# Mutating a helical minibinder against a BAF250 C-terminal domain

This site mixes greasy and charged chemistry: leucine, valine and phenylalanine side chains lie beside acidic residues, an arginine and exposed loop backbone. A binder has to cover the nonpolar surface without leaving polar groups cut off from water and unpaired. The target is a SWI/SNF-like complex subunit BAF250 C-terminal domain-containing protein from Euteleostomi.

Target sequence: LLRFLRDRKSAVCREMAVVLLASLAQGHSLAARAIALQERSIGDLLGFLEDSLAAAQCQKSQAGLVHEQNAPCEPASVDMMRRAARALLALAEVDESRSQFTLHESRLLDISVSPAVDSLVSQVICEVLFLIARP

Starting minibinder: QSYFEHLKNIAKMAIKEAKETIKEGEEKMKKDGFDPEIEKLIKEIKKLIKEVKKEMKEEDSEAAKRALQTLIKSLIRLILRLRRALQ

Structure prediction before any mutation:
């Protein structure tokens, strides 16, 4: 499953992995725990968000050159970014995941203030940051 | 919704969290005694809150956006340091 999330050459594979990971993490506490304890799951979800934000920023820069031809990517990218953010929040509720999230603190901060980020995604990422710091 | 307005919304969230964390730090020091690291962090966070609020009142410009972005990240980092010190 994480192998598909790391496949930067196929947006369909990455998005399917995000949908499955988000559904598992939000729907079942044992699954959320298993995913959170995987060494690369948090990093790979953040990589998906970072790559999606980079793609969105590139499309905005090209808007004057390629008129509105990227519409399917924009709607799907926002919904998928929201799903990835909610998956991260579900994983952050697993106490054993805090050390893994702490390793990625700077990435979380950069995403939260990114120019391309959806406001709901940014809000959820801030909630992750505040959650992992609580006693 | 402009990027500058987005940054102001994130700043509002961070300020709210900062105020809650400051209260927790002050309560801990009343219960467990004075802690210089907690007091230092509270003072720095209060200073950053003032700077963030000042930048939120500025006109939307590239300089204002960069300043607010930097201040928000600094404020959140200090909030997290304070929470770790409370553990």
């Amino acid at each position: 499953l994480l192998r598909f999330l790391r496949d930067r050459k196929s947006a369909v594979c990455r998005e399917m992995a995000v949908v499955l990971l988000a559904s598992l993490a939000q729907g079942h506490s044992l699954a959320a725990r298993a995913i959170a304890l995987q060494e690369r799951s948090i990093g790979d979800l953040l990589g998906f968000l970072e790559d999606s934000l980079a793609a969105a920023q590139c499309q905005k820069s090209q808007a004057g050159l390629v008129h509105e031809q990227n519409a399917p990517c924009e709607p799907a990218s926002v919904d998928m970014m929201r799903r990835a953010a909610r998956a991260l929040l579900a994983l952050a509720e697993v106490d054993e995941s805090r050390s893994q999230f702490t390793l990625h603190e700077s990435r979380l901060l950069d995403i939260s203030v990114s120019p391309a980020v959806d406001s709901l995604v940014s809000q959820v990422i801030c909630e992750v940051l505040f959650l992992i710091a609580r006693p | 919704q402009s990027y500058f307005e987005h940054l102001k919304n994130i700043a509002k969230m961070a300020i709210k969290e900062a105020k809650e964390t400051i209260k927790e730090g002050e309560e801990k020091m009343k219960k467990d005694g004075f802690d210089p690291e907690i007091e230092k962090l509270i003072k720095e966070i209060k200073k950053l809150i003032k700077e963030v609020k000042k930048e939120m009142k500025e006109e939307d410009s590239e300089a204002a956006k960069r300043a607010l972005q930097t201040l928000i990240k600094s404020l959140i980092r200090l909030i997290l340091r304070l929470r770790r010190a409370l553990q």

All structures here are predicted, and every effect on binding is computed from them, not measured.

The 87-residue binder meets the target with helices 1 and 3. Residues named with numbers up to 87 are the binder's, and those with higher numbers are the target's. Each round mutates the incumbent, the best design so far.

## Round 1: His6Tyr + Arg77Leu + Leu80Ile

His6, on helix 1, rests against the target's Val117 and Ser119. On helix 3, Arg77 touches Leu109, and Leu80 touches Glu105 and Leu129. Predicted affinity is far lower after the mutations. The calculation cannot place this binder reliably, so there are no contacts to explain the loss.

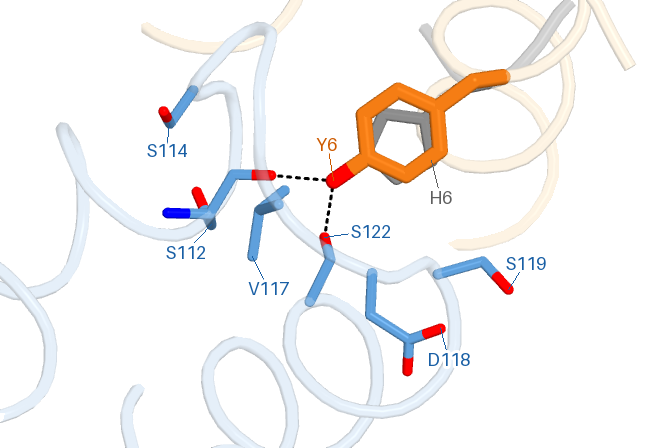
His6Tyr near the target's Val117 and Ser119, with the old side chain gray, the new one orange and target residues blue. Each close-up shows one of several predicted models, with close polar atoms joined by dashes; some don't hold up in repeat predictions, and the text doesn't count them.

## Round 2: Lys73Gln + Leu80Tyr

Lys73, on helix 3, forms a salt bridge with Asp110 and touches Val113, while Leu80 lies against Glu105 and Leu129. The pair comes out far behind in the prediction. Gln73 touches Leu109 and Val113 but loses the charge pairing. Tyr80 adds Ile132, Ala133 and a hydrogen bond to the Leu129 backbone, yet helix 1 loses contacts, suggesting that the larger ring shifts the binder.

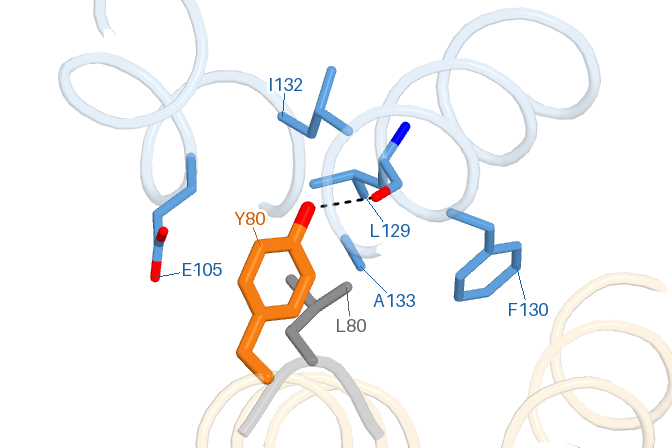
Leu80Tyr among the target's Glu105, Leu129, Ile132 and Ala133.

## Round 3: Met13Tyr + Lys73Tyr + Arg84Tyr

Met13, on helix 1, covers Gln123 and Cys126. Lys73 and Arg84, on helix 3, pair with Asp110 and Glu105 respectively. This variant ranks lower. Tyr13 meets Cys126, Glu127 and Phe130, Tyr73 meets Leu109, and Tyr84 meets Ala133. The aromatic contacts probably fail to repay the lost salt bridges.

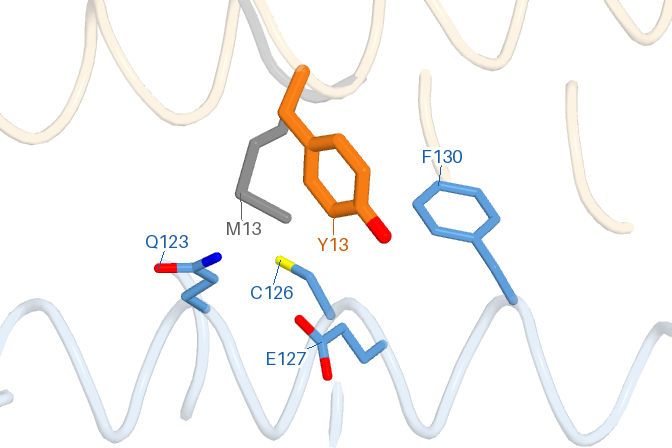
Met13Tyr beside the target's Gln123, Cys126, Glu127 and Phe130.

## Round 4: Ile79Val + Gln87His

Ile79, on helix 3, only grazes Phe130. The terminal Gln87 touches Pro135 and hydrogen-bonds to the Ala133 backbone. Predicted affinity is essentially unchanged, and the incumbent stays. Val79 still grazes Phe130, and His87 keeps Pro135 without the hydrogen bond. That bond may matter little, or new contacts from His6 and Leu80 may offset its loss.

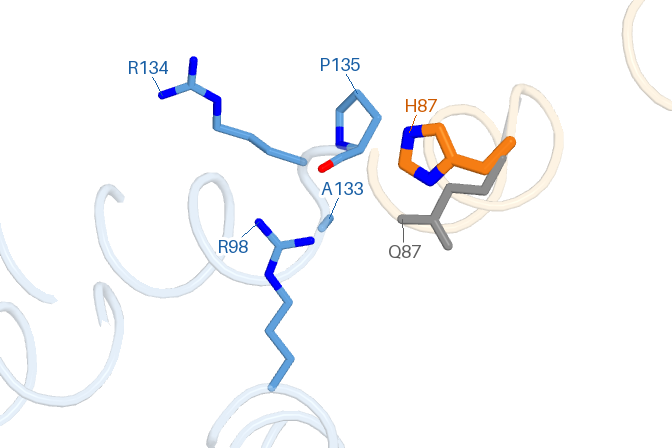
Gln87His near the target's Ala133, Arg134 and Pro135.

## Round 5: Met13Asn + Ile76Trp + Ile79Glu

Met13 covers Gln123 and Cys126, Ile76 on helix 3 sits against Leu109 and Phe130, and Ile79 skims Phe130. The calculation strongly disfavors the combination. Asn13 has no lasting contact, Trp76 trades Phe130 for Leu129, and Glu79 just reaches Ala133. Lost nonpolar coverage and a charge beside a greasy patch could both contribute.

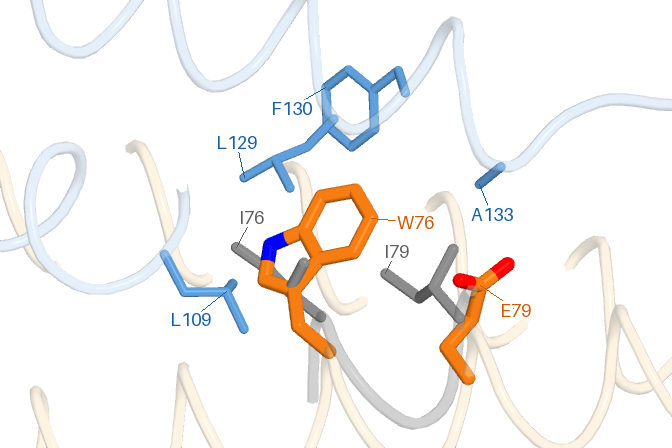
Ile76Trp + Ile79Glu with the target's Leu109, Leu129, Phe130 and Ala133.

## Round 6: Ile76Trp + Gln87Tyr

Ile76 contacts Leu109 and Phe130, and Gln87 holds Pro135 and the Ala133 backbone. The change is computed to be unfavorable. Trp76 keeps its partners and adds Leu129, but Tyr87 disengages, and helix 1 loses contacts with Val117, Ser122 and Gln123. The bulky indole may prop the binder away from the surface.

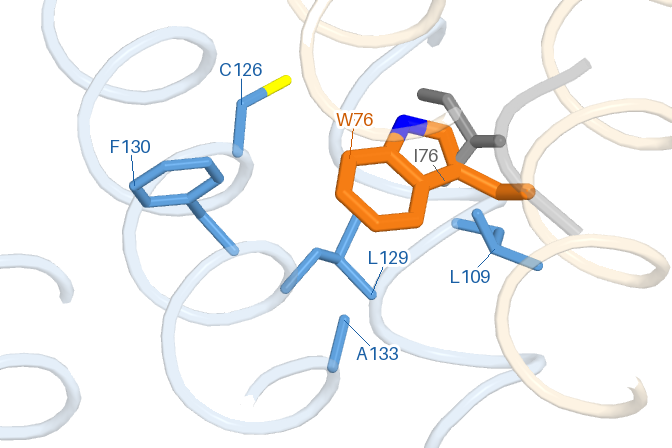
Ile76Trp among the target's Leu109, Leu129 and Phe130.

## Round 7: Tyr3Gln + Ile76Trp + Arg77Leu

Tyr3, on helix 1, lies along Ser114 and Pro115 and hydrogen-bonds to the Val113 backbone. Ile76 and Arg77 share Leu109, with Ile76 also reaching Phe130. The mutant ranks far lower. Gln3 retains only Pro115, Trp76 again swaps Phe130 for Leu129, and Leu77 stays on Leu109. A looser hold on the target loop plausibly compounds the bulk at position 76.

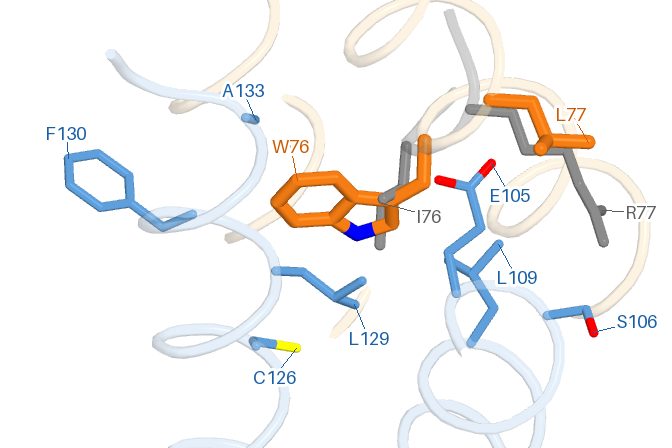
Ile76Trp + Arg77Leu near the target's Leu109, Leu129 and Phe130.

## Round 8: Glu24Met + Gln69Lys + Gln87His

Glu24, on helix 1, has no stable partner on the target. Gln69, on helix 3, touches Val113, and Gln87 holds Ala133 and Pro135. Predicted affinity is higher, and all three mutations pass into the new incumbent.

Met24 brushes Pro135, Lys69 stays on Val113, and His87 makes no lasting contact. Elsewhere, Ile79 and Leu80 settle onto Phe130, Ile10 moves from Ser122 and Cys126 to Val113, and the binder's Arg83 no longer sits close to the target's Arg134. Better burial of Phe130 and less repulsion may explain the gain, though no single mutation can be credited.

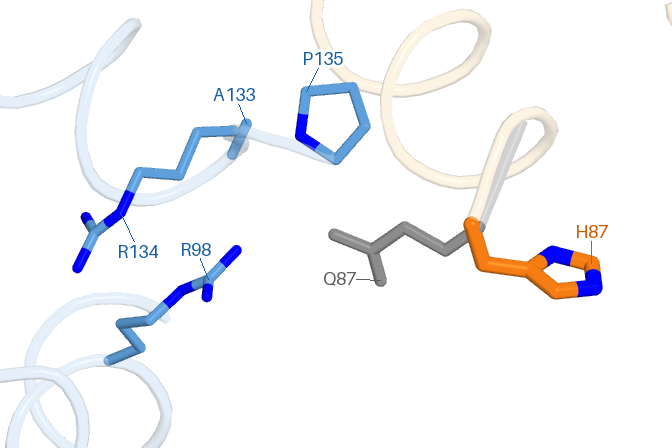
Gln87His with the target's Arg98, Ala133, Arg134 and Pro135.

## Round 9: Ile10Tyr + Leu80Tyr

Ile10, on helix 1, now touches Val113, while Leu80 nestles among Glu105, Leu129, Phe130 and Ala133. The two tyrosines are computed to be strongly unfavorable. Tyr10 hydrogen-bonds to Ser112 and Tyr80 to Thr102, but Tyr80 leaves Leu129 and Phe130. As in round 2, tyrosine may be too large for the leucine's place.

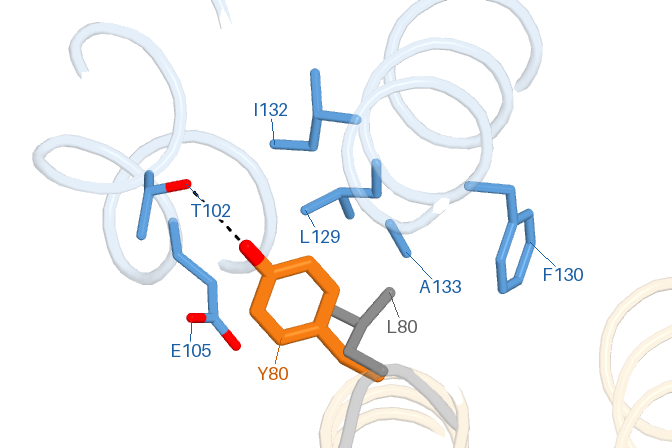
Leu80Tyr near the target's Thr102, Glu105, Leu129 and Phe130.

## Round 10: Lys73Trp + Arg83Trp + Arg84Asp

Lys73 and Arg84 pair with Asp110 and Glu105. Arg83, also on helix 3, touches Ala133 and hydrogen-bonds to the Phe130 backbone. In the prediction, this design falls far behind. Trp83 spreads over Ala133, Arg134 and Pro135, but Trp73 keeps only Leu109 and Asp84 loses touch. The broken salt bridges are a likely cause, and Asp84 may also repel Glu105.

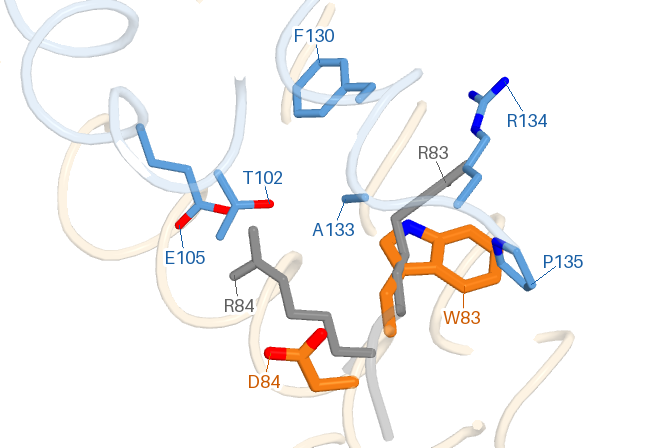
Arg83Trp + Arg84Asp with the target's Glu105, Ala133, Arg134 and Pro135.

## Round 11: Arg77Tyr + Leu86Ile

Arg77 leans on Leu109, and Leu86, at the end of helix 3, on Pro135. Predicted affinity is much lower. Neither replacement keeps a stable contact, and Leu80 loses Phe130. A rigid ring and a beta-branched side chain seem unable to reach as the originals do.

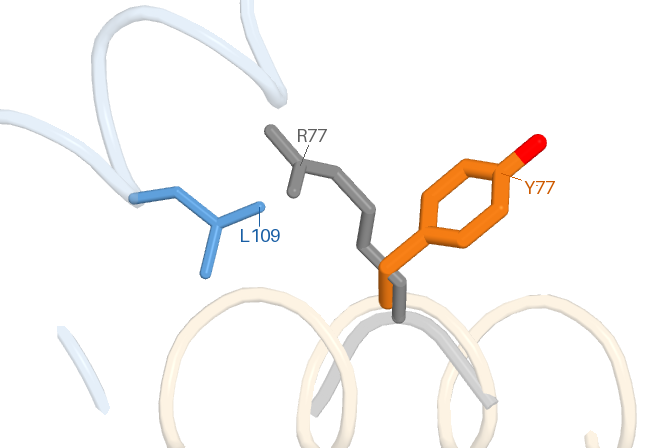
Arg77Tyr beside the target's Leu109.

## Round 12: Lys73Gln + Arg84Lys

Lys73 runs along Leu109 and Val113 to pair with Asp110, and Arg84 pairs with Glu105. The result ranks far lower. Lys84 preserves its salt bridge, whereas Gln73 keeps the nonpolar contacts but offers Asp110 only a neutral hydrogen bond. This points to the charge at position 73, although the shorter Lys84 and a lost contact between Leu86 and Pro135 may contribute.

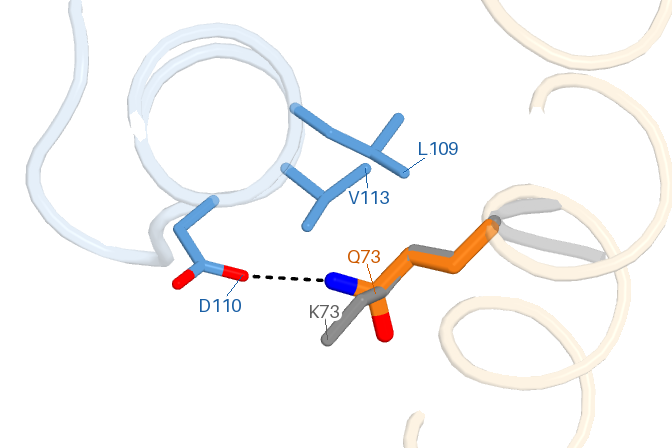
Lys73Gln with the target's Leu109, Asp110 and Val113.

## Round 13: Tyr3His + His6Ile + Arg77Phe

Tyr3 holds the stretch from Val113 to Pro115, His6 touches Val117, and Arg77 touches Leu109. This set is heavily disfavored by the calculation. His3 adds a hydrogen bond to the Ser114 backbone, and Ile6 covers Val117 and Ser119. Phe77 disengages, however, and Leu80 loses Glu105 and Phe130, so the cost may lie mainly on helix 3.

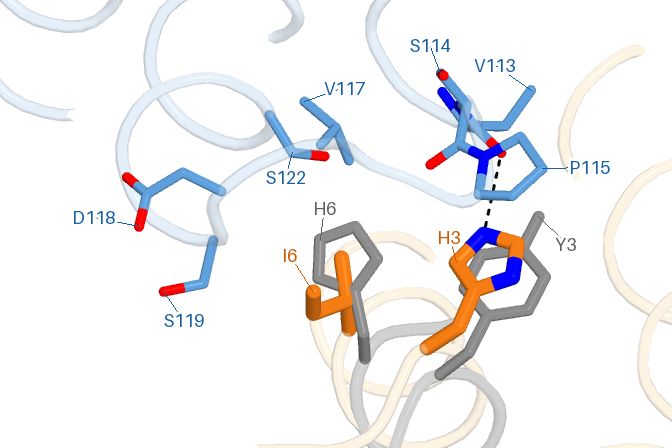
Tyr3His + His6Ile along the target's Val113, Ser114, Pro115 and Val117.

## Round 14: Ile10Asn + Ile72Val + Lys73Tyr

Ile10 contacts Val113, which Ile72 on helix 3 merely skims, and Lys73 pairs with Asp110. The variant comes out behind in the prediction. Asn10 hydrogen-bonds to Ser122 and the Ser112 backbone, Val72 changes little, and Tyr73 hydrogen-bonds to Asp110. These neutral bonds apparently do not replace a nonpolar contact and a salt bridge.

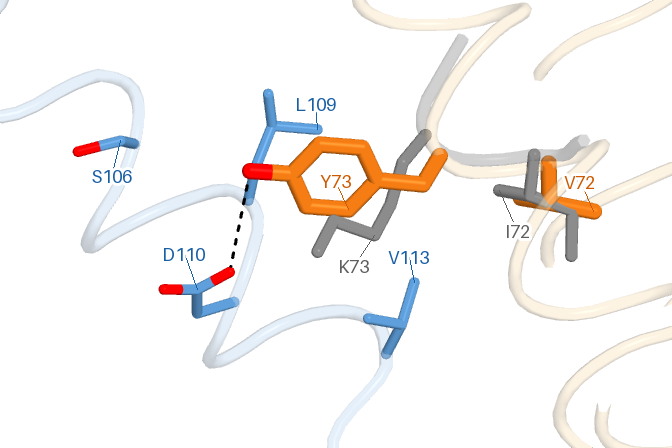
Lys73Tyr + Ile72Val near the target's Leu109, Asp110 and Val113.

## Round 15: Ile76Trp + Arg84Tyr

Ile76 sits against Leu109 and Phe130, and Arg84 pairs with Glu105. With both replaced, predicted affinity is far lower. Tyr84 turns to Thr102, giving up the salt bridge. Trp76 touches Leu109 and Leu129, while positions 76, 79 and 80 all lose Phe130, again suggesting that the indole disrupts the surrounding fit.

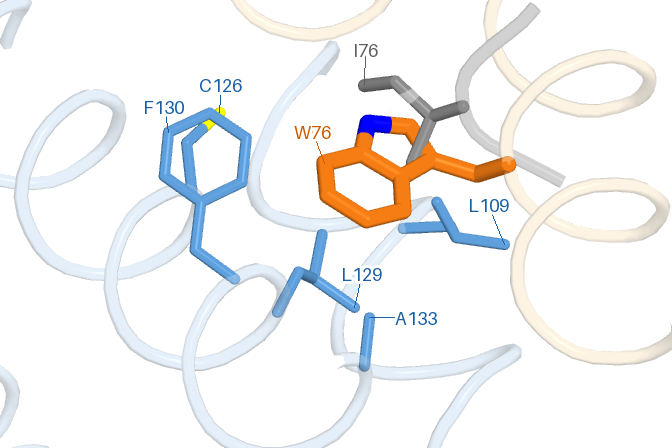
Ile76Trp with the target's Leu109, Cys126, Leu129 and Phe130.

## Round 16: Ile10Gln + Lys73Leu + Leu86Met

Ile10 touches Val113, Lys73 pairs with Asp110, and Leu86 rests on Pro135. The calculation disfavors these mutations. Gln10 exchanges Val113 for hydrogen bonds to Ser112, and Met86 keeps Pro135. Leu73 preserves the lysine's contacts with Leu109 and Val113, so its missing charge and the polarity at position 10 are the likelier costs.

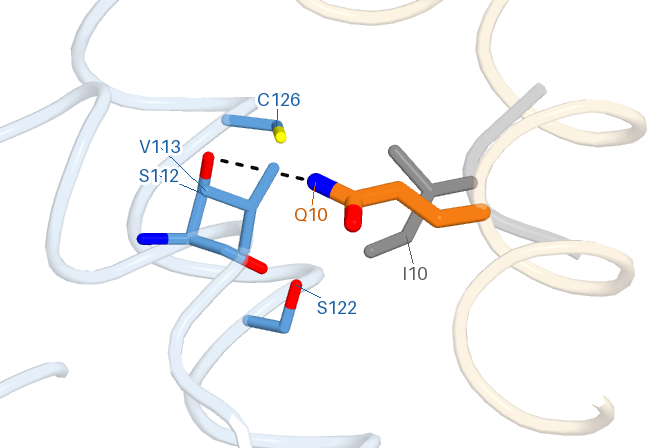
Ile10Gln among the target's Ser112, Val113, Ser122 and Cys126.

## Round 17: His6Asn + Arg83Met

His6 touches Val117, while Arg83 contacts Ala133 and hydrogen-bonds to the Phe130 backbone. The pair comes out ahead in the prediction and joins the incumbent.

Asn6 hydrogen-bonds to the Val117 backbone and touches Ser119, and Met83 lies across Phe130, Ala133, Arg134 and Pro135. Tyr3 gains packing against Val113 as Ile10 shifts from there to Ser122 and Gln123. A neutral, flexible side chain probably suits the neighborhood of Arg134 better than another positive charge, but the two mutations are not tested separately.

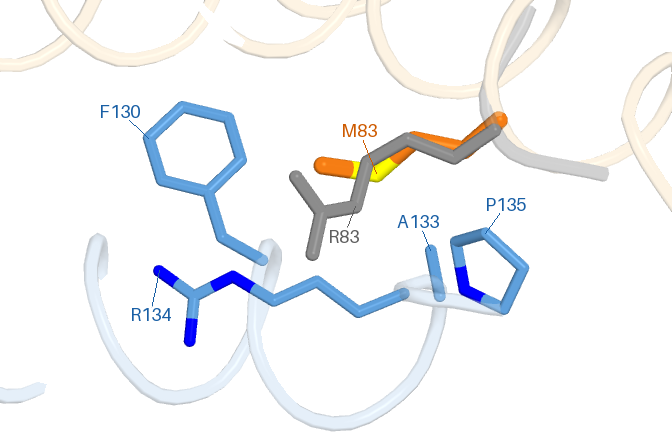
Arg83Met beside the target's Phe130, Ala133, Arg134 and Pro135.

## The resulting design

The best design carries His6Asn + Glu24Met + Gln69Lys + Arg83Met + Gln87His, from rounds 8 and 17. Its predicted affinity is far higher than that of the start. The interface is modelled with confidence and includes a salt bridge from the binder's Glu17 to the target's Arg134.

Final sequence: QSYFENLKNIAKMAIKEAKETIKMGEEKMKKDGFDPEIEKLIKEIKKLIKEVKKEMKEEDSEAAKRALKTLIKSLIRLILRLMRALH

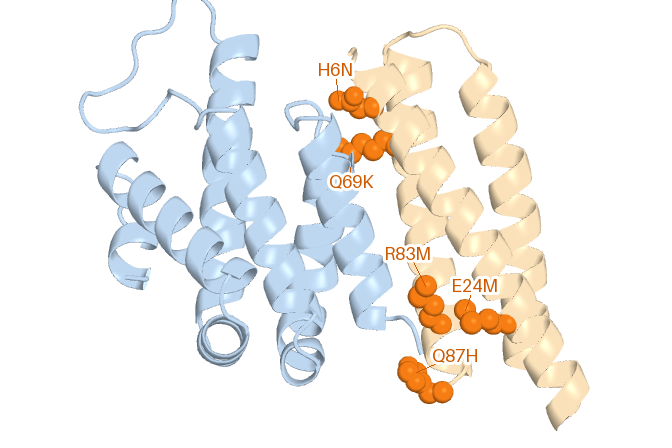
The whole final complex, with the target pale blue, the binder pale orange and side chains that differ from the start as orange spheres.

## What this target wants from a binder

Every round changes several residues, so preferences at single positions are inferences. The predictions favor an aliphatic center on helix 3, with Ile76, Ile79 and Leu80 covering the target's Leu109, Leu129 and Phe130. They favor long, positive side chains around it: Lys73 for Asp110, Arg84 for Glu105, and Arg77 lying along Leu109.

On helix 1, the favored arrangement has Tyr3 against Val113 through Pro115, a small hydrogen-bonding residue at position 6, and nonpolar Leu7, Ile10 and Met13. Around the target's Pro135, it has the uncharged, flexible Met24, Met83 and Leu86.

The calculation disfavors every design that replaces Lys73, Arg77 or Arg84, or that carries tryptophan at 76, tyrosine at 80 or a polar group at 10. Extra bulk and new hydrogen bonds are not predicted to pay when they cost a salt bridge or disturb the nonpolar fit.